# Substitutions in a minibinder against a Bacteroidales helix-turn-helix protein

The target was a helix-turn-helix type 11 domain-containing protein from Bacteroidales.

Target sequence: MKRIDLKKVLRMDFMIQHRCTGTPVEFAKKLELSRSVLFEYLAYLRYDLGIDILYDKYQCTYHYDGTNLYTALGLTPESNN

Starting binder: SASKLVKFFKKVAEEDPENTVIMLGILVDAIKKYGLSSYSKNQRKDFKKVIKLAKKVLKKVKSKENKKQMKKYLKELKKEFKEYSQ

Backbone model:
């Protein structure tokens, strides 16, 4: 089984944050992944890390909606109650 | 919330110890960007757990370059926590 490549996860994070992924085909190509492997990475981010990732058909890009990678990992300061 | 960082670090280390150098870099960058005082006590506790685990993982890292970089990050993290305690 292929391991999660953290370098690719960080490249995905940058592109999603900056809304520059392109379509699913384009995003996979930029990451040197097949579409099916790209969808595995997206599932990992969404399901295992609880990251809110949406696809904007109008702008042809993935983007965050809510929790991003840094927040999901606890690397941003928490607002105290 | 709490512990997601520690769980993720363990997963990265189990899959490929060489990638833990990247995780430490991310931690250093976050602490330098926000400052340790901005984090909650629980977040700082989790950072300390990651540091402790990283010292154990260092023994499993084979790349000399990655080992050197991990030691550098660990020294920087130790410095940040020492300065915070003062």
């Amino acid at each position: 089984m292929k391991r999660i490549d953290l370098k690719k996860v960080l490249r995905m994070d940058f592109m999603i944050q900056h809304r520059c992924t392109g379509t699913p085909v384009e995003f996979a190509k930029k990451l040197e992944l097949s579409r099916s492997v790209l969808f595995e990475y997206l599932a990992y981010l969404r399901y295992d890390l609880g990251i809110d990732i949406l696809y904007d058909k109008y702008q042809c890009t993935y983007h965050y909606d809510g929790t991003n990678l840094y927040t999901a990992l606890g690397l941003t300061p928490e607002s105290n109650n | 919330s709490a512990s997601k960082l520690v769980k993720f670090f363990k997963k990265v280390a189990e899959e490929d110890p060489e990638n833990t150098v990247i995780m430490l870099g991310i931690l250093v960058d976050a602490i330098k960007k926000y400052g340790l005082s901005s984090y909650s006590k629980n977040q700082r506790k989790d950072f300390k757990k990651v540091i402790k685990l990283a010292k154990k993982v260092l023994k499993k890292v084979k790349s000399k370059e990655n080992k050197k970089q991990m030691k550098k990050y660990l020294k920087e993290l130790k410095k940040e926590f020492k300065e915070y305690s003062q």

All structures and binding effects here were computed, and none were measured.

## Variant 1: Ser38Asn

The binder's Ser38 sat in a loop, resting against target Pro77. The predicted outcome of Ser38Asn was no real change in binding, so the starting design stayed.

Asparagine touched the same proline, and elsewhere binder Asp29 gained a hydrogen bond to target Tyr70. Either small polar side chain apparently sufficed beside the proline ring.

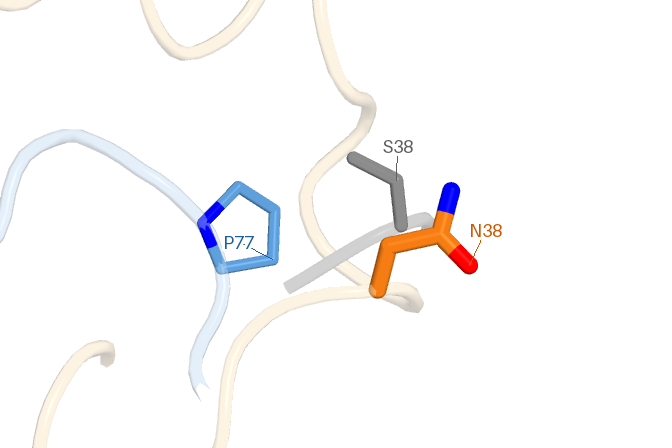
Ser38Asn beside target Pro77, with the old side chain in gray, the new one in orange and the target in blue. In every panel, a dashed line is a polar contact in that particular model; the discussion ignores those that don't recur across predictions.

## Variant 2: Leu5Trp

Leu5, on the binder's first helix, lay against target Leu73 and Leu75. With Leu5Trp, affinity was expected to decrease, and the substitution was dropped.

Tryptophan kept both leucine contacts and added a backbone-to-backbone hydrogen bond with target Leu73, while binder Phe47 reached target Leu75. However, binder Lys11 lost target Tyr44, and binder Glu15 lost target Arg3. The bulky indole may have eased the rest of the helix away.

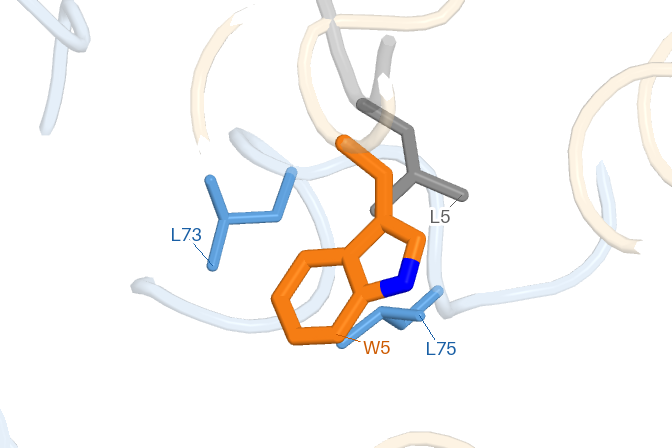
Leu5Trp with target Leu73 and Leu75.

## Variant 3: Leu5Ala and Tyr34Arg

This pair replaced the binder's Leu5, beside target Leu73 and Leu75, and its second-helix Tyr34, beside target Thr76 and Pro77. The variant was predicted to bind less avidly than the starting design and was set aside.

Ala5 only grazed target Leu73, and Arg34 retained just Pro77. The binder shifted, with its Phe8 leaving target Leu6 and Tyr44 and its Asn19 and Ile22 moving onto that tyrosine. Lost hydrophobic surface was a plausible cause, though neither substitution was tested alone.

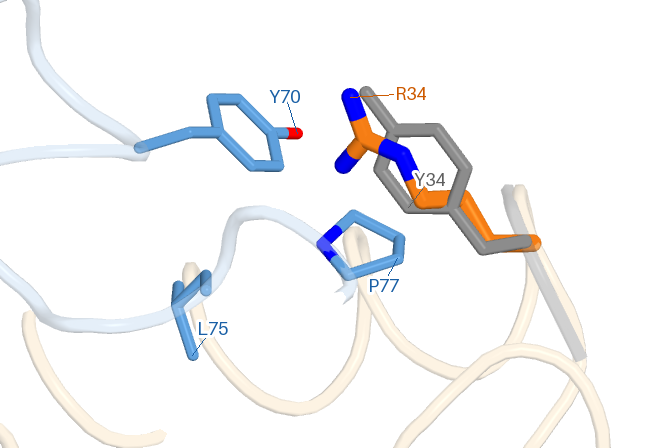
Tyr34Arg with target Tyr70, Leu75 and Pro77, the old binder overlaid on the new pose.

## Variant 4: Asn19Asp

Next came Asn19Asp, on the binder's second helix, where asparagine touched target Leu6. The predicted call was greatly enhanced binding, making this the best design so far.

Aspartate kept the Leu6 contact and formed a salt bridge with target Lys7. It is nearly the same shape as asparagine, so it probably added an attraction without disturbing the fit. That seemed to outweigh repulsion from the target's nearby Asp5.

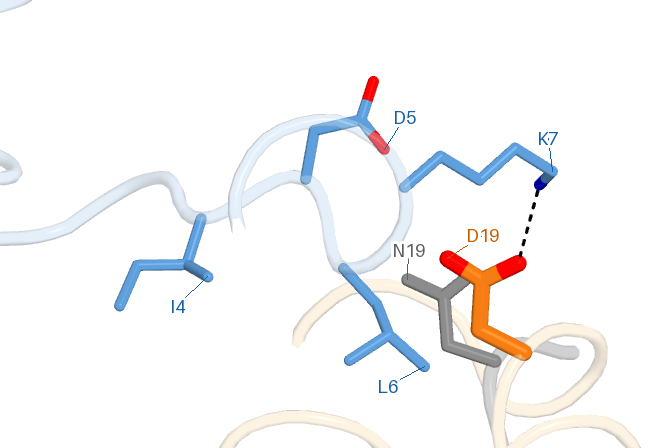
Asn19Asp with target Ile4, Asp5, Leu6 and Lys7.

## Variant 5: Lys4Ile and Glu15Asp

In the Asn19Asp design, binder Lys4 touched target Leu49 and hydrogen-bonded to its backbone, while Glu15, also on the first helix, leaned on target Arg3. The computed outcome of Lys4Ile with Glu15Asp was a gain in binding. Both joined Asn19Asp in the best design so far.

Binder Ile4 kept the Leu49 contact without the hydrogen bond. Asp15 stayed against target Arg3 and made backbone hydrogen bonds involving that residue and target Ile4. Binder Phe8 also reached target Ile4, binder Lys11 traded target Tyr44 for the backbone of Lys2, and binder Asp19 bonded to the backbone of target Leu6.

Isoleucine may have suited its nonpolar neighbor, and the shorter acid may have fitted the target's N-terminal loop better, but their contributions could not be separated.

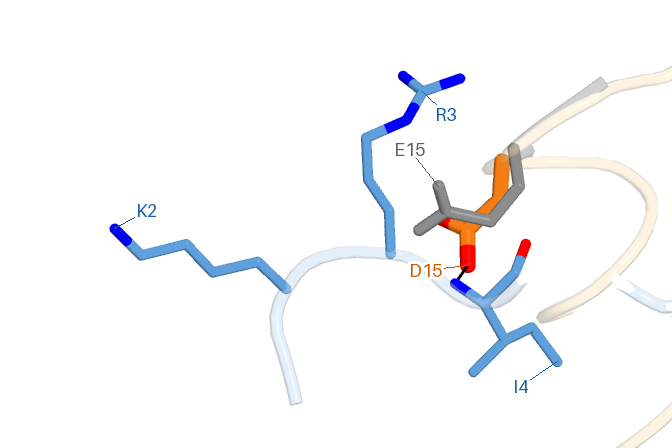
Glu15Asp with target Lys2, Arg3 and Ile4.

## Variant 6: Ser38Asn

Binder Ser38 still touched target Pro77 in the updated design. With Ser38Asn on this background, affinity was expected to stay put, and serine was retained.

Asparagine again met the proline and added nothing, suggesting that the changes elsewhere had left this loop position just as tolerant.

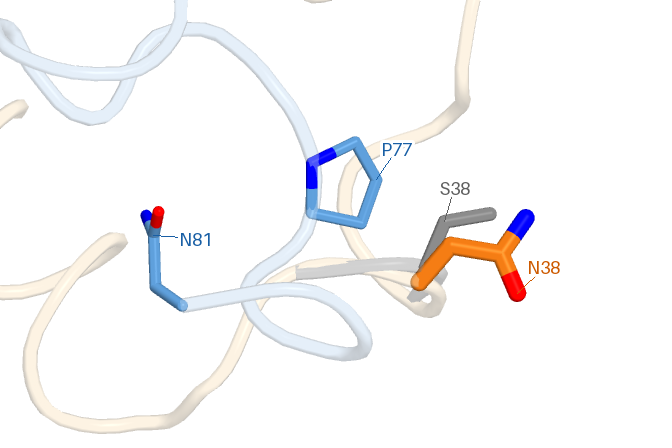
Ser38Asn with target Pro77 and Asn81.

## Variant 7: Met23Arg

Met23, on the binder's second helix, rested on target Leu6. The binder with Met23Arg was predicted to bind far less avidly than the best design so far and was discarded.

Arginine lay against target Leu49 instead, in a shifted pose. Binder Phe8 lost target Ile4 and Leu6, and binder Leu5 lost target Leu73. New contacts, from binder Asp19 to target Tyr44 and binder Ile22 to target Ile4, evidently did not compensate. Burying a charge is costly, which probably drove the rearrangement on this nonpolar patch.

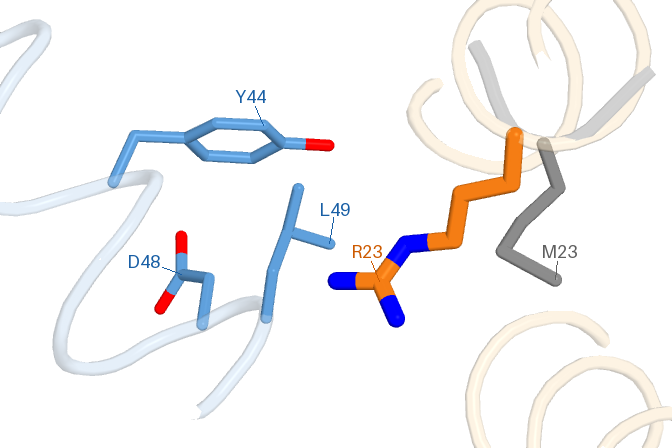
Met23Arg with target Tyr44, Asp48 and Leu49, the old binder overlaid on the new pose.

## Variant 8: Asp29Ala

Asp29Ala removed a charge from the binder's second helix, at a position with no lasting target contact in this design. The prediction was essentially no effect on binding, and aspartate stayed.

Alanine found no stable partner either, so the position probably contributed little to the interface.

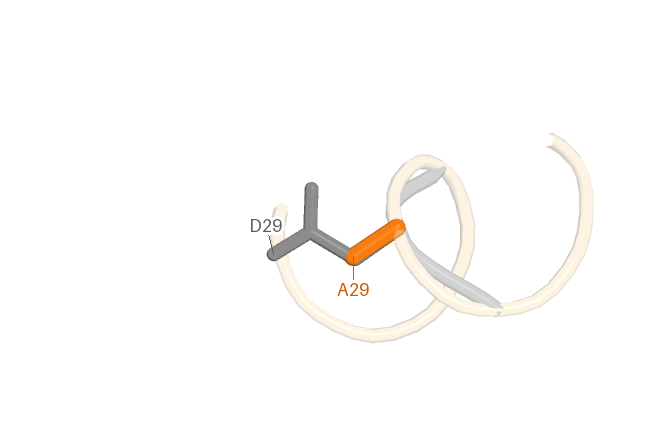
Asp29Ala, with no target residue near enough to draw.

## Variant 9: Ser37Lys

The binder's loop residue Ser37 had no consistent contact with the target. The modelled outcome of Ser37Lys was no real change in binding, and it was not carried forward.

The longer lysine just brushed target Asn81. Such a glancing contact with the end of a chain presumably offered little.

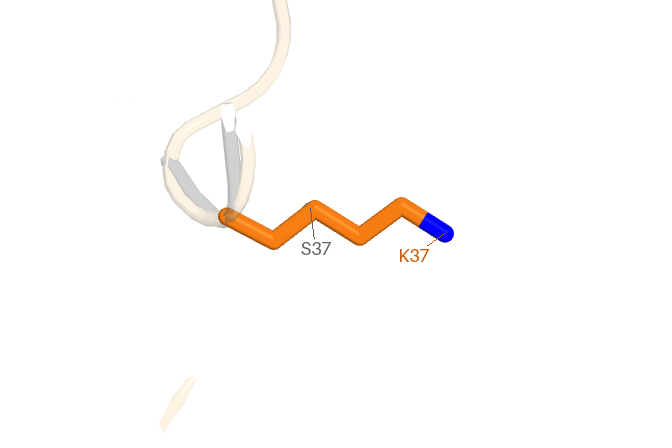
Ser37Lys, with no target residue close enough to be shown.

## Variant 10: Ile22Glu and Ile26Tyr

On the binder's second helix, Ile22 contacted target Leu6 and Lys7, and Ile26 contacted target Leu10 and Tyr70. With Ile22Glu and Ile26Tyr together, affinity was predicted to fall, so both isoleucines stayed.

Each new side chain touched only target Leu10, and glutamate made no salt bridge with target Lys7. Binder Asp19 lost its hydrogen bond to target Leu6 and binder Tyr34 lost target Thr76, although binder Ala30 gained target Leu75. Compact hydrophobic residues likely fitted this surface better, but either substitution could have caused the loss.

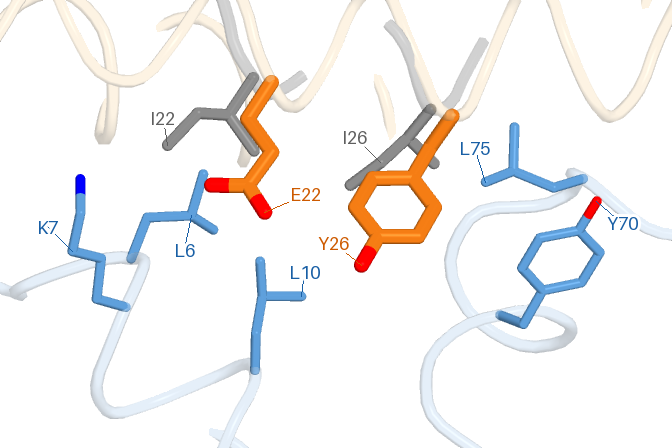
Ile22Glu and Ile26Tyr with target Leu6, Lys7, Leu10, Tyr70 and Leu75.

## Variant 11: Ser38Asn and Glu65Lys

Binder Ser38, next to target Pro77, was changed along with Glu65, a fourth-helix residue without a regular target partner. This variant was expected to bind about as avidly as the best design so far, and neither substitution was kept.

Asn38 preserved the proline contact, and Lys65 remained unengaged. The charge reversal was probably too remote from the interface to matter.

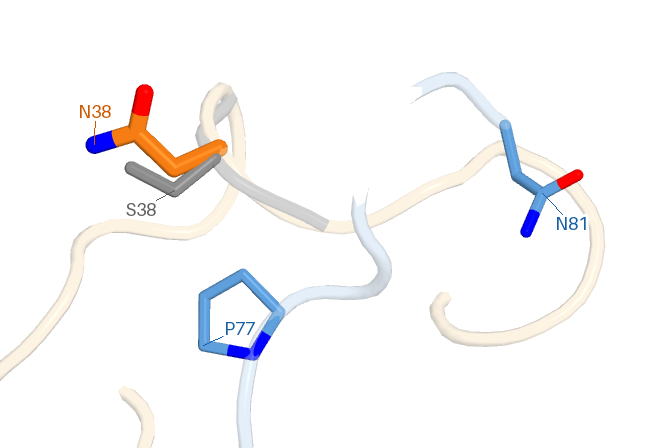
Ser38Asn near target Pro77 and Asn81.

## Variant 12: Phe8Tyr and Asp15Asn

Phe8Tyr and Asp15Asn both altered the binder's first helix. Phe8 nestled among target Ile4, Leu6, Tyr44, Leu49 and Leu73, while Asp15 held target Arg3 and Ile4. The predicted call was sharply reduced binding, and the pair was rejected.

Tyr8 lost target Ile4 and Leu6, and Asn15 had no lasting contact. Binder Lys11 also let go of target Met1, Lys2 and Ile4, so the hold on the N-terminal loop largely disappeared. A hydroxyl in a hydrophobic pocket, the loss of an acid near target Arg3, or both could have been responsible.

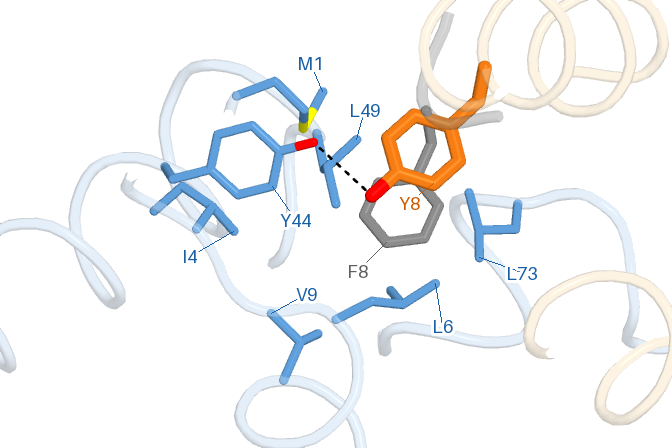
Phe8Tyr among target Met1, Ile4, Leu6, Val9, Tyr44, Leu49 and Leu73.

## Variant 13: Ser38Asn and Leu58Ala

The binder's Ser38 bordered target Pro77, whereas its third-helix Leu58 had no sustained target contact. The predicted outcome of Ser38Asn with Leu58Ala was about the same binding, so the best design so far stood.

Asn38 stayed on the proline, and Ala58 did not engage the target. Binder Met23 lost its contact with target Leu6, which hinted that the earlier Met23Arg penalty involved more than losing that contact.

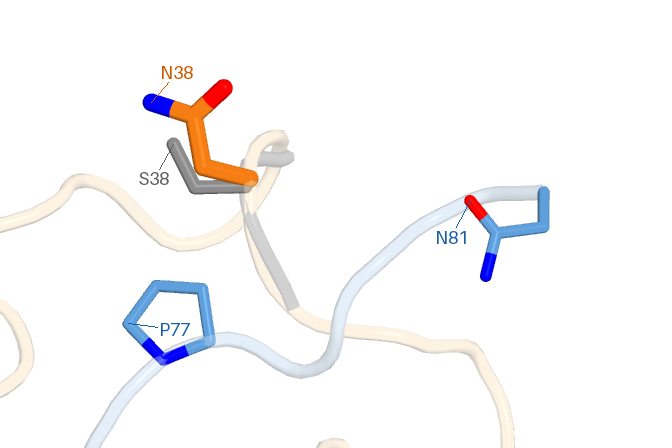
Ser38Asn alongside target Pro77 and Asn81.

## Variant 14: Ser38Asn and Lys59Pro

Here Ser38Asn, beside target Pro77, came with Lys59Pro, at a third-helix binder position lacking a stable target contact. With both in place, affinity was expected to hold level, and neither was adopted.

Asn38 touched target Pro77, and binder Pro59 gained no partner. Proline tends to disrupt helices, so an unchanged binding prediction was no assurance of an equally stable fold.

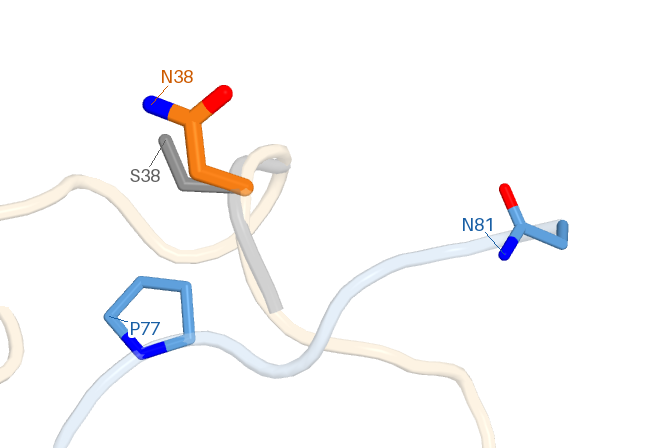
Ser38Asn shown with target Pro77 and Asn81.

## Variant 15: Phe8Ile and Asp19Lys

Binder Phe8 occupied the target's hydrophobic cluster, and binder Asp19 engaged target Leu6 and Lys7. The binder with Phe8Ile and Asp19Lys was predicted to bind about as avidly as the best design so far, which it did not replace.

The pose moved. The smaller Ile8 reached only target Leu49 and Leu73, while Lys19 met target Tyr44 and formed a salt bridge with target Asp48. Binder Lys11 left the target's N-terminus for the backbone of Tyr47 and Asp48. The new polar contacts seemed to offset those lost, so this result did not show that the original pose would tolerate either substitution.

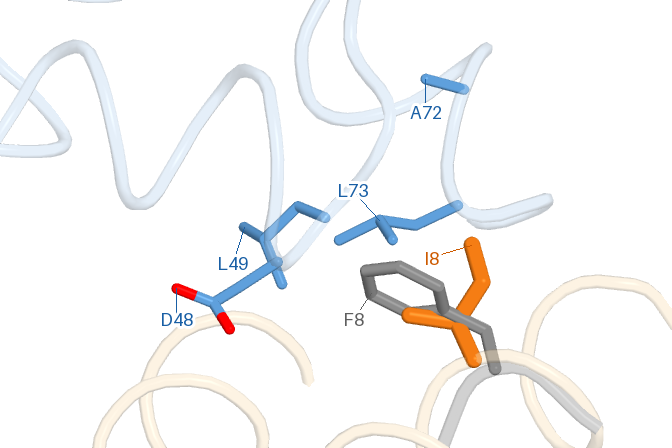
Phe8Ile with target Asp48, Leu49, Ala72 and Leu73, the old binder overlaid on the new pose.

## Variant 16: Asp16Asn and Ser38Lys

Asp16Asn and Ser38Lys both fell in binder loops. Asp16 had paired with target Arg3 at the start but no longer had a regular partner, and Ser38 touched target Pro77. The computed call was no appreciable effect on binding, and both were left out.

Asn16 remained unengaged, and Lys38 lay against the proline. Neither position appeared sensitive to charge on this background.

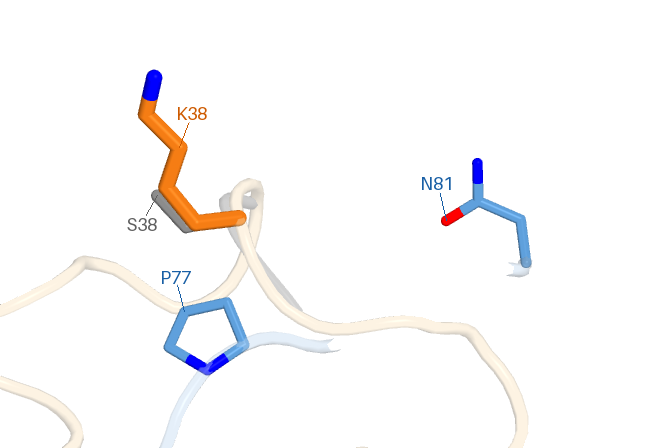
Ser38Lys with target Pro77 and Asn81.

## Variant 17: Phe47Tyr

Phe47, on the binder's third helix, only skimmed target Gly74 and Leu75. The predicted outcome of Phe47Tyr was no real change in binding, and phenylalanine stayed.

Tyrosine hydrogen-bonded to the backbone of target Gly74 and settled against Leu75. The new bond may simply have repaid the cost of taking those polar groups out of water.

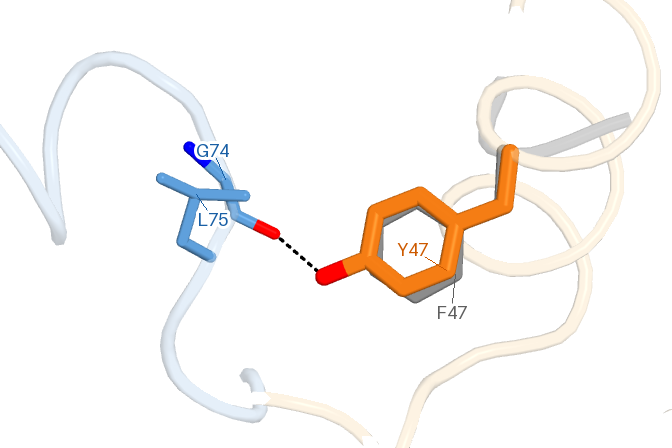
Phe47Tyr with target Gly74 and Leu75.

## The final design and what the predictions favored

The best design overall was variant 5, carrying Lys4Ile, Glu15Asp and Asn19Asp. It was predicted to bind far better than the start, and its interface was modelled with confidence.

Final binder: SASILVKFFKKVAEDDPEDTVIMLGILVDAIKKYGLSSYSKNQRKDFKKVIKLAKKVLKKVKSKENKKQMKKYLKELKKEFKEYSQ

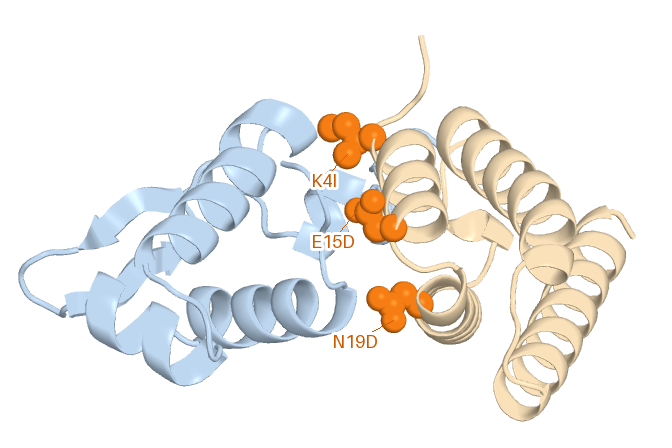
The final complex, with the target in pale blue, the binder in pale orange and side chains that differ from the start as orange spheres.

The predictions favored a hydrophobic center, with binder Phe8 among target Ile4, Leu6, Tyr44, Leu49 and Leu73. Around it, they favored medium-sized nonpolar side chains: binder Leu5 against target Leu73, and binder Ile22, Met23 and Ile26 across target Leu6, Leu10 and Tyr70.

The clearest predicted gain came from aspartate at binder position 19, opposite target Lys7. Binder Ile4 and Asp15 helped as a pair, the former on target Leu49 and the latter joining binder Lys11 on the target's N-terminal loop. Binder Tyr34, Tyr39, Ser40 and Gln43 held the target's loop from Gly74 to Glu78, although none was varied alone. The substitutions tried at binder positions 16, 29, 37, 38, 47, 58, 59 and 65 made little predicted difference.

The predictions argued against tryptophan at binder position 5 and especially arginine at 23. They also disfavored Leu5Ala with Tyr34Arg, Ile22Glu with Ile26Tyr and, strongly, Phe8Tyr with Asp15Asn. Overall, they favored keeping charges and hydroxyls out of the hydrophobic center and placing short acidic side chains beside the target's basic N-terminal segment.